Side-chain swaps in a minibinder against Fusobacterium FN1575

The target was the UPF0213 protein FN1575 from Fusobacterium.

Target sequence: MAYYLYMLRCEDGSIYTGVAKDYLKRYEEHLSAKGAKYTKSHKVVKIERVFLCDSRSIACSLESEIKKYIKKKKENIISKPDSFIKDIENVRKIKIKKIF

Starting binder sequence: QSPFERLAKFLERLVEAAERNPNIPVEAAMRVGFNLYPIFLAMARREGTAKAERQAKEARKKVRYLLRRLEELSLRRQEEAEAQ

Predicted structure:
């Protein structure tokens, strides 16, 4: 069952990583401060990236890994998403697709 | 006309153009739509009338539908590019 991994930009410049079956509905919740504890106190200003994963398990695993990255590495995913996709395929043998 | 109705018309024109013309960059269209989305959501909520709320809800459903069509087109184009 397909699942989405998404990255949000907050007003303070920080990056929030999340997963959802319906990323647009989740984005609306975050924009309304109804999403997560972090985004209630860090106003979301835009959605930077959305990736399609083959399963919730894959999406959650990548979410957990990305949450441990320093900000520079998260910024590299946003600026060079195709390099991230290639690295994940090479290292984890997992295919993900960029929605945007 | 409401903010969401304007966004829906904009996205509808982009979807139609992208379906006919493969040179229309779907990723850029999606990014514009997603960047405008929070602005229009805030404007619709500020008006605060029951009529404005109903119109925003109906238009939001259409905007979500159009963004999903752009997503489907984006995925199809990526699959075609990978096959080459």

All structures and binding outcomes were predicted by computation, and none was measured.

(1) The first mutant combined R31Q and F34Y in helix 2 with Q78M in helix 3. Binder Arg31 lay near the like-charged target Arg49, Phe34 sat among target Tyr23, Leu24, Tyr27, Ile47 and Phe100, and Gln78 hydrogen-bonded to the backbone of target Lys98. Predicted binding was weaker than in the starting design, which remained the running best. Gln31 met target Phe100 and Tyr34 added a hydrogen bond to target Tyr23, but Met78 only grazed Lys98. The lost backbone bond may have outweighed those gains.

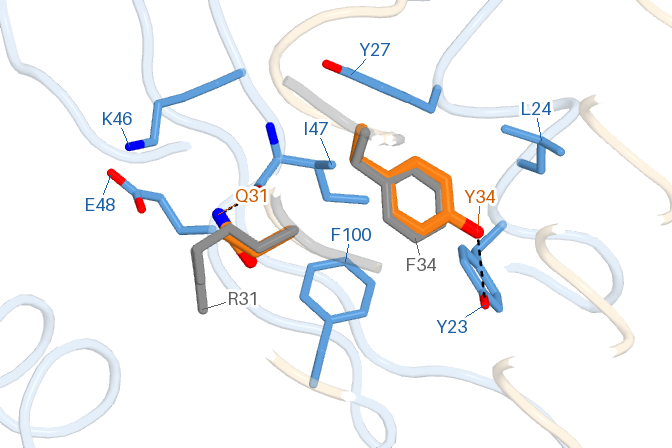
F34Y and R31Q near target Tyr23, Ile47 and Phe100, with old side chains gray, new ones orange and target residues blue. These views use one predicted model apiece and draw its polar contacts as dashes; the discussion ignores those that don't recur across predictions.

(2) M30L and R31Q came with E58R, away from the interface in helix 3. Binder Met30, in helix 2, rested on target Ile99 and Phe100. The swaps were predicted to make the design bind worse. Leu30 kept both partners and Gln31 reached Phe100, so the contacts did not explain the decline.

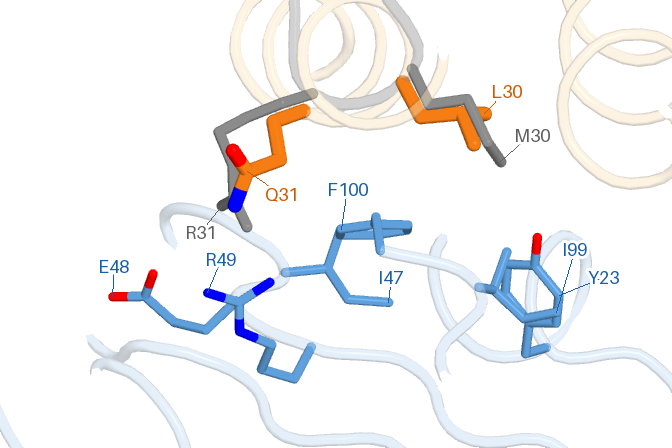
M30L and R31Q beside target Arg49, Ile99 and Phe100.

(3) E71D joined R31Q and Q78M. Binder Glu71, in helix 3, hydrogen-bonded to target Tyr4 and Tyr23 and lay against Ile99. This set was predicted to reduce affinity greatly. No reliable bound arrangement emerged, although the shorter aspartate may have struggled to reach both tyrosines.

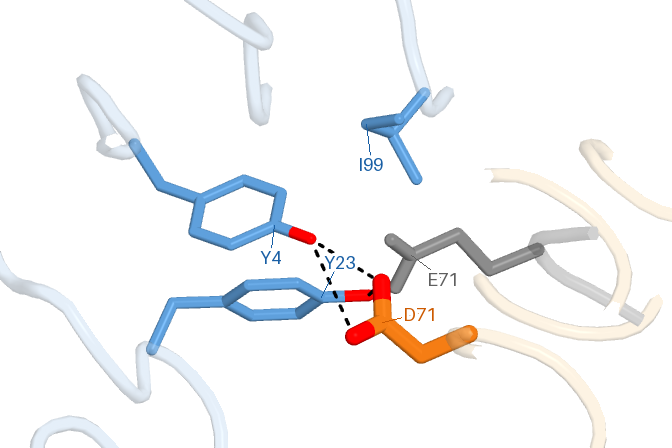
E71D with target Tyr4, Tyr23 and Ile99.

(4) E27K, R68H and E71I altered binder Glu27, salt-bridged from helix 2 to target Lys98, along with the unengaged Arg68 in helix 3 and the tyrosine-binding Glu71. The modelled interaction was greatly weakened. Lys27 placed a positive charge near target Lys98, and Ile71 touched target Tyr23 and Ile99 without hydrogen bonds. Repulsion and lost polar bonds probably both contributed.

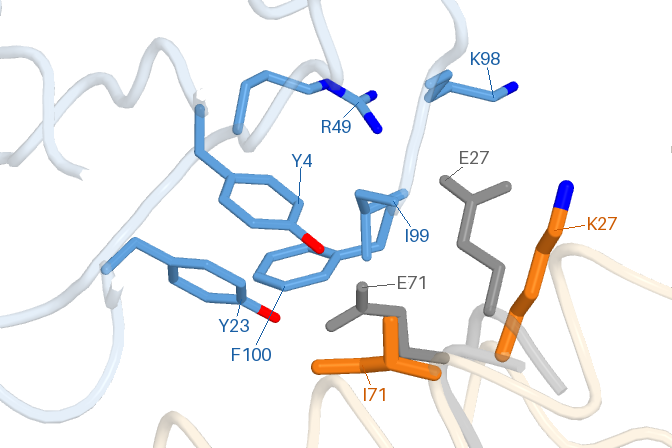
E71I and E27K near target Tyr4, Tyr23 and Lys98.

(5) L7Y, F34Y and P38A changed binder Leu7, outside the interface in helix 1, Phe34 in its hydrophobic site, and Pro38, which touched target Leu31 from helix 2. They left a far stronger predicted binder, which became the running best. Tyr34 hydrogen-bonded to target Tyr23, Ala38 retained Leu31, and Tyr7 made no lasting contact. Binder Arg31 left target Arg49 for Phe100, while binder Glu27 and Tyr37 lost polar links to target Lys98 and Glu28, respectively. The added hydroxyl and removal of a helix-straining proline plausibly helped, but neither was tested alone.

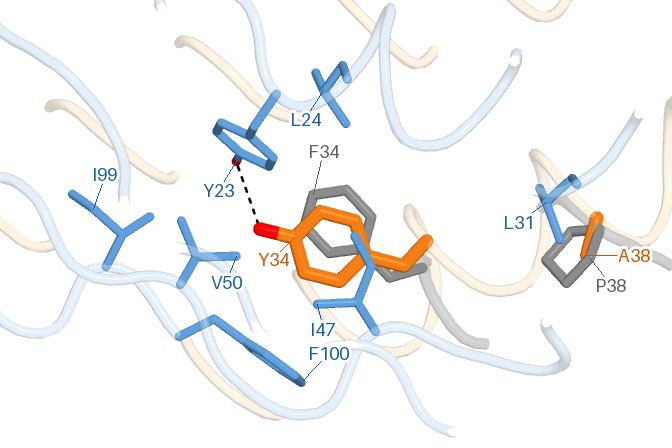
F34Y and P38A against target Tyr23, Leu24, Leu31 and Ile47.

(6) Y34F and A38P restored the earlier residues facing target Tyr23 and Leu31, alongside R6A at a noncontacting helix 1 position. Computed binding was far weaker than in the running best. Phe34 lacked the hydrogen bonds to target Tyr23 and the Tyr27 backbone, and binder Arg31 again approached target Arg49. Because binder Tyr7 remained, positions 34 and 38 were the likelier source of the previous gain, though R6A could also have mattered.

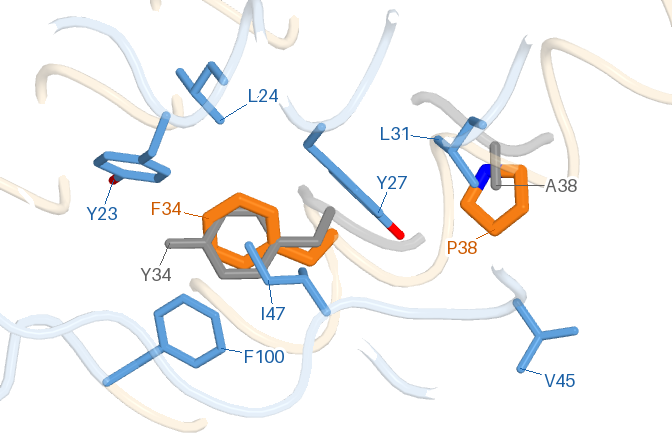
Y34F and A38P against target Tyr23, Tyr27 and Leu31.

(7) The next swaps were E27D, R64S and E71Y. In the running best, binder Glu27 formed a salt bridge with target Arg49, Arg64 in helix 3 formed another with target Asp22, and Glu71 bonded to target Tyr23. The swaps were predicted to make binding much worse. The binder could not be placed reliably, perhaps because several polar anchors were disturbed together.

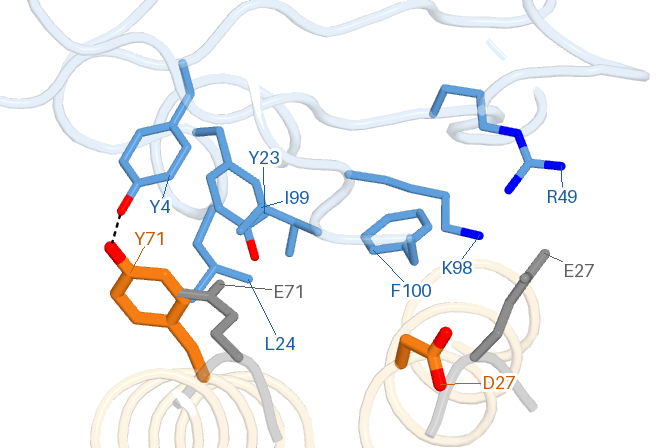
E71Y and E27D near target Tyr23, Arg49 and Ile99.

(8) E27I, R64H and E71M replaced the same partners of target Arg49, Asp22 and Tyr23. They were predicted to reduce affinity sharply. Ile27 touched target Lys98 and Phe100, His64 hydrogen-bonded to target Glu28, and Met71 lay against target Tyr4, Tyr23 and Ile99. These contacts apparently could not replace the salt bridges and the glutamate's hydrogen bond.

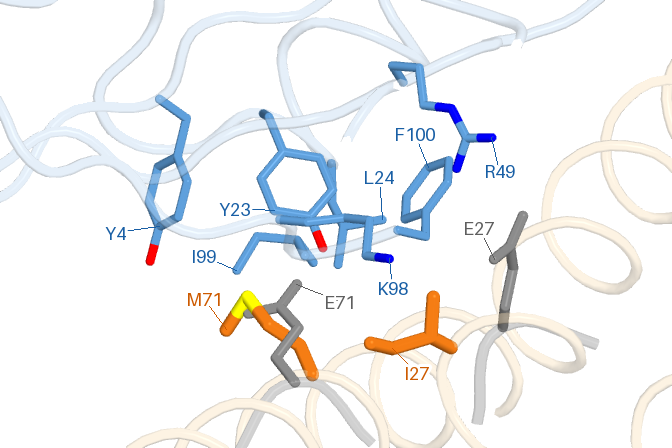
E71M and E27I near target Tyr4, Tyr23, Lys98 and Phe100.

(9) E27S, at the partner of target Arg49, accompanied L67K and L75A in helix 3. Binder Leu67 covered target Leu24, and Leu75 nestled among target Leu52, Lys97 and Ile99. The predicted interaction was severely weakened. With no dependable complex to inspect, lost hydrophobic packing and a missing salt bridge were only possible causes.

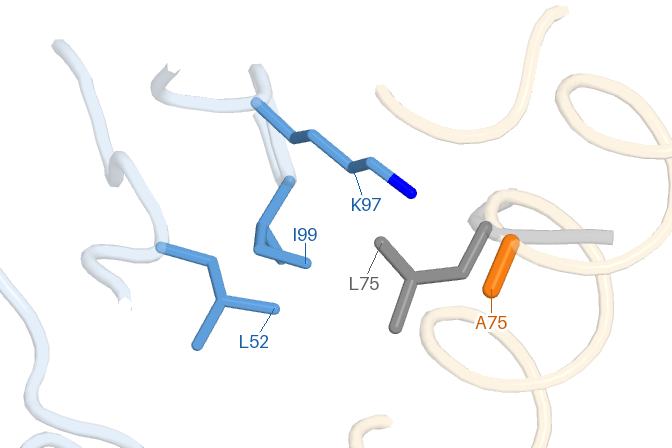
L75A overlaid on the earlier design's pose, with target Leu52, Lys97 and Ile99.

(10) E27F and L75F revisited the residues facing target Arg49 and Leu52, together with R31M. Binder Arg31 hydrogen-bonded to the backbone of target Ile47 and touched Phe100. The result was a far weaker predicted binder. Its position on the target was uncertain, but the bulky rings may have fitted poorly while polar bonds were lost.

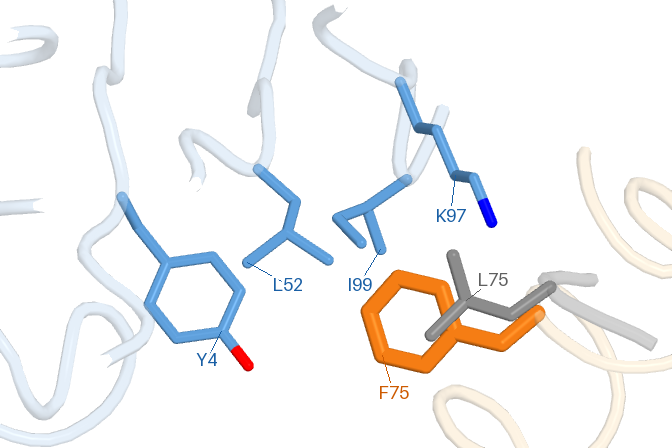
L75F with target Tyr4, Leu52, Lys97 and Ile99.

(11) M30S, Y34A and E82A shortened binder Met30 on target Ile99 and Phe100, Tyr34 in its hydrophobic site, and Glu82, which brushed target Lys97 from helix 3. Modelled binding was much weaker than in the running best. Ser30 and Ala34 retained only target Phe100, and binder Tyr37, Leu41 and Arg60 lost packing against the target helix. Hollowing out the hydrophobic centre probably loosened its surroundings.

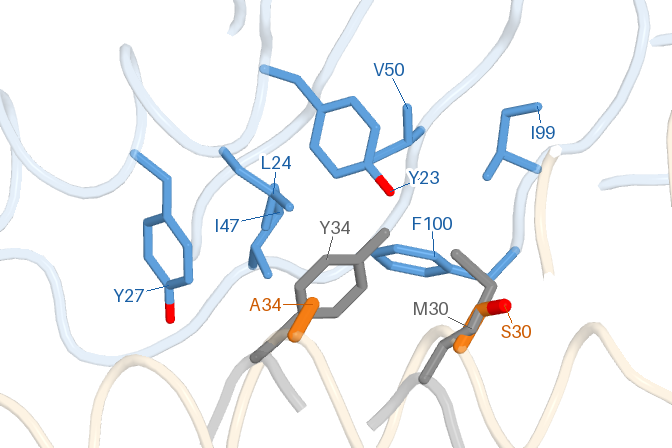
Y34A and M30S facing target Tyr23, Ile47, Ile99 and Phe100.

(12) M30L, E71W and Q78Y changed binder residues contacting target Phe100, Tyr23 and the Lys98 backbone, respectively. The design was predicted to bind far worse. No trustworthy complex resulted. Crowding by tryptophan and loss of the existing hydrogen bonds were plausible causes.

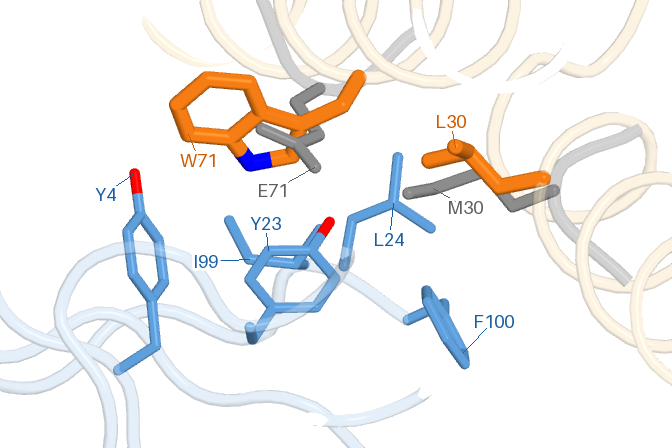
E71W and M30L near target Tyr23, Ile99 and Phe100.

(13) M30I, R31F and E82Y replaced binder residues touching target Ile99, the Ile47 backbone and, faintly, Lys97. They were predicted to lower affinity greatly. Ile30 lost target Ile99, Phe31 lay on target Glu48 and Phe100, and Tyr82 hydrogen-bonded to target Glu89 and Lys95. Binder Asn35 also gained bonds, but Glu27 lost its salt bridge and Tyr34 its backbone bond. The new contacts apparently did not compensate.

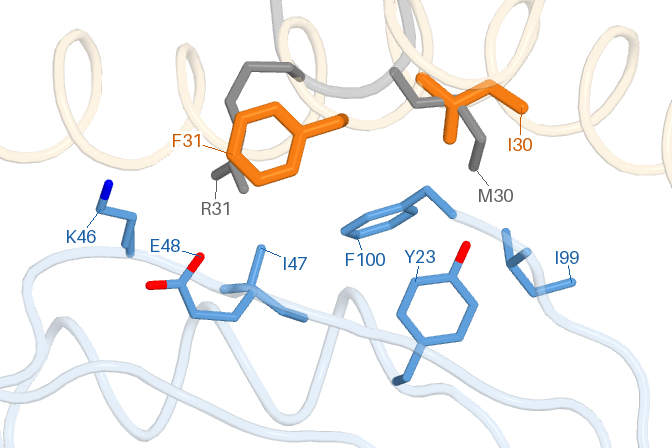
R31F and M30I beside target Ile47, Glu48, Ile99 and Phe100.

(14) R31Q and E71V altered the hydrogen-bond partners of target Ile47 and Tyr23, while R76E changed a noncontacting helix 3 residue. The computed interaction was greatly weakened. Gln31 kept target Phe100, Val71 kept only target Ile99, and binder Glu27 gained a salt bridge to target Lys98. Losing the link from position 71 to Tyr23 seemed the likeliest cost.

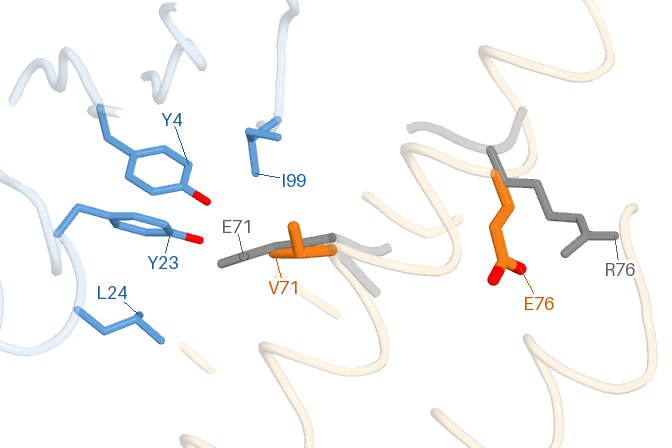
E71V and R76E with target Tyr4, Tyr23 and Ile99.

(15) E5A, outside the interface in helix 1, came with R31Q and Y37L in helix 2. Binder Arg31 bonded to the target Ile47 backbone, and Tyr37 rested on target Tyr27 and Glu28. The swaps left a stronger predicted binder, which became the running best. Leu37 kept both partners and Gln31 touched target Phe100. Binder Arg64 switched its salt bridge from target Asp22 to Glu28, Arg68 bonded to target Tyr4, and Tyr34 lost its backbone bond. The smaller leucine may have opened access to Glu28, though its contribution was not isolated.

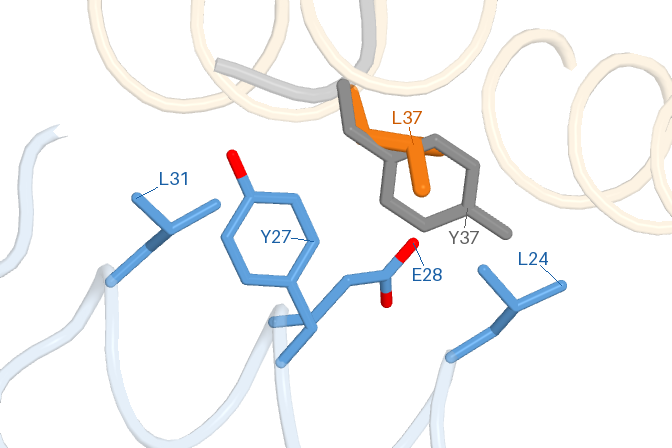
Y37L against target Leu24, Tyr27, Glu28 and Leu31.

(16) K51R, at a noncontacting helix 3 site, accompanied E71D and Q78M. Binder Glu71 now bonded to target Tyr4 and Tyr23, and Gln78 to the target Lys98 backbone. Predicted binding was weaker than in the running best. Asp71 held only Tyr23, Met78 traded the backbone bond for packing against target Lys97 and Ile99, and binder Tyr34 and Arg68 lost their bonds to target Tyr23 and Tyr4. Although Tyr34 regained contact with target Tyr27, the thinner hydrogen-bond network probably explained the decline.

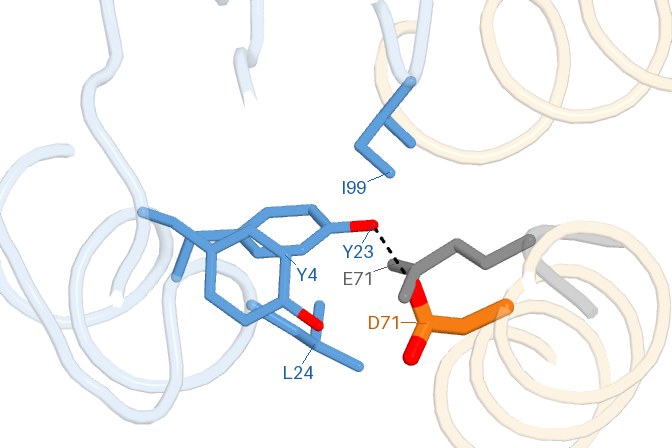
E71D with target Tyr4, Tyr23, Leu24 and Ile99.

The best design overall was mutant 15, carrying E5A, L7Y, R31Q, F34Y, Y37L and P38A. It was predicted to bind far better than the start, with a confidently modelled interface.

Final binder sequence: QSPFARYAKFLERLVEAAERNPNIPVEAAMQVGYNLLAIFLAMARREGTAKAERQAKEARKKVRYLLRRLEELSLRRQEEAEAQ

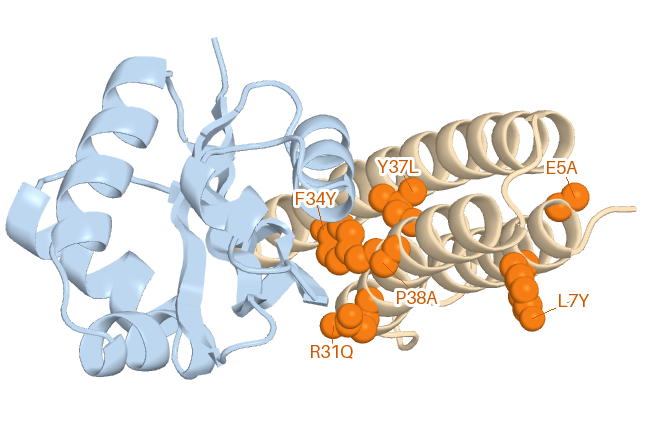
The final complex, with the target pale blue, the binder pale orange and side chains that differ from the start as orange spheres.

Because swaps were always grouped, preferences at single positions remained inferences. On binder helix 2, the predictions favored Tyr34, whose ring packed among target Tyr23, Leu24, Ile47 and Phe100 while its hydroxyl could bond to Tyr23. Around it they favored flexible, nonpolar Met30, neutral Gln31, aliphatic Leu37, helix-friendly Ala38, and acidic Glu27 opposite target Arg49. On helix 3, they favored Glu71, long enough to reach target Tyr4 and Tyr23, basic Arg64 opposite target Glu28, leucines at 67 and 75 for hydrophobic packing, and Gln78 for the target Lys98 backbone. They disfavored sets that put proline at 38, stripped down the hydrophobic contacts, added a ring at 75, or replaced Glu27, Met30, Glu71 or Gln78, even when new contacts formed elsewhere.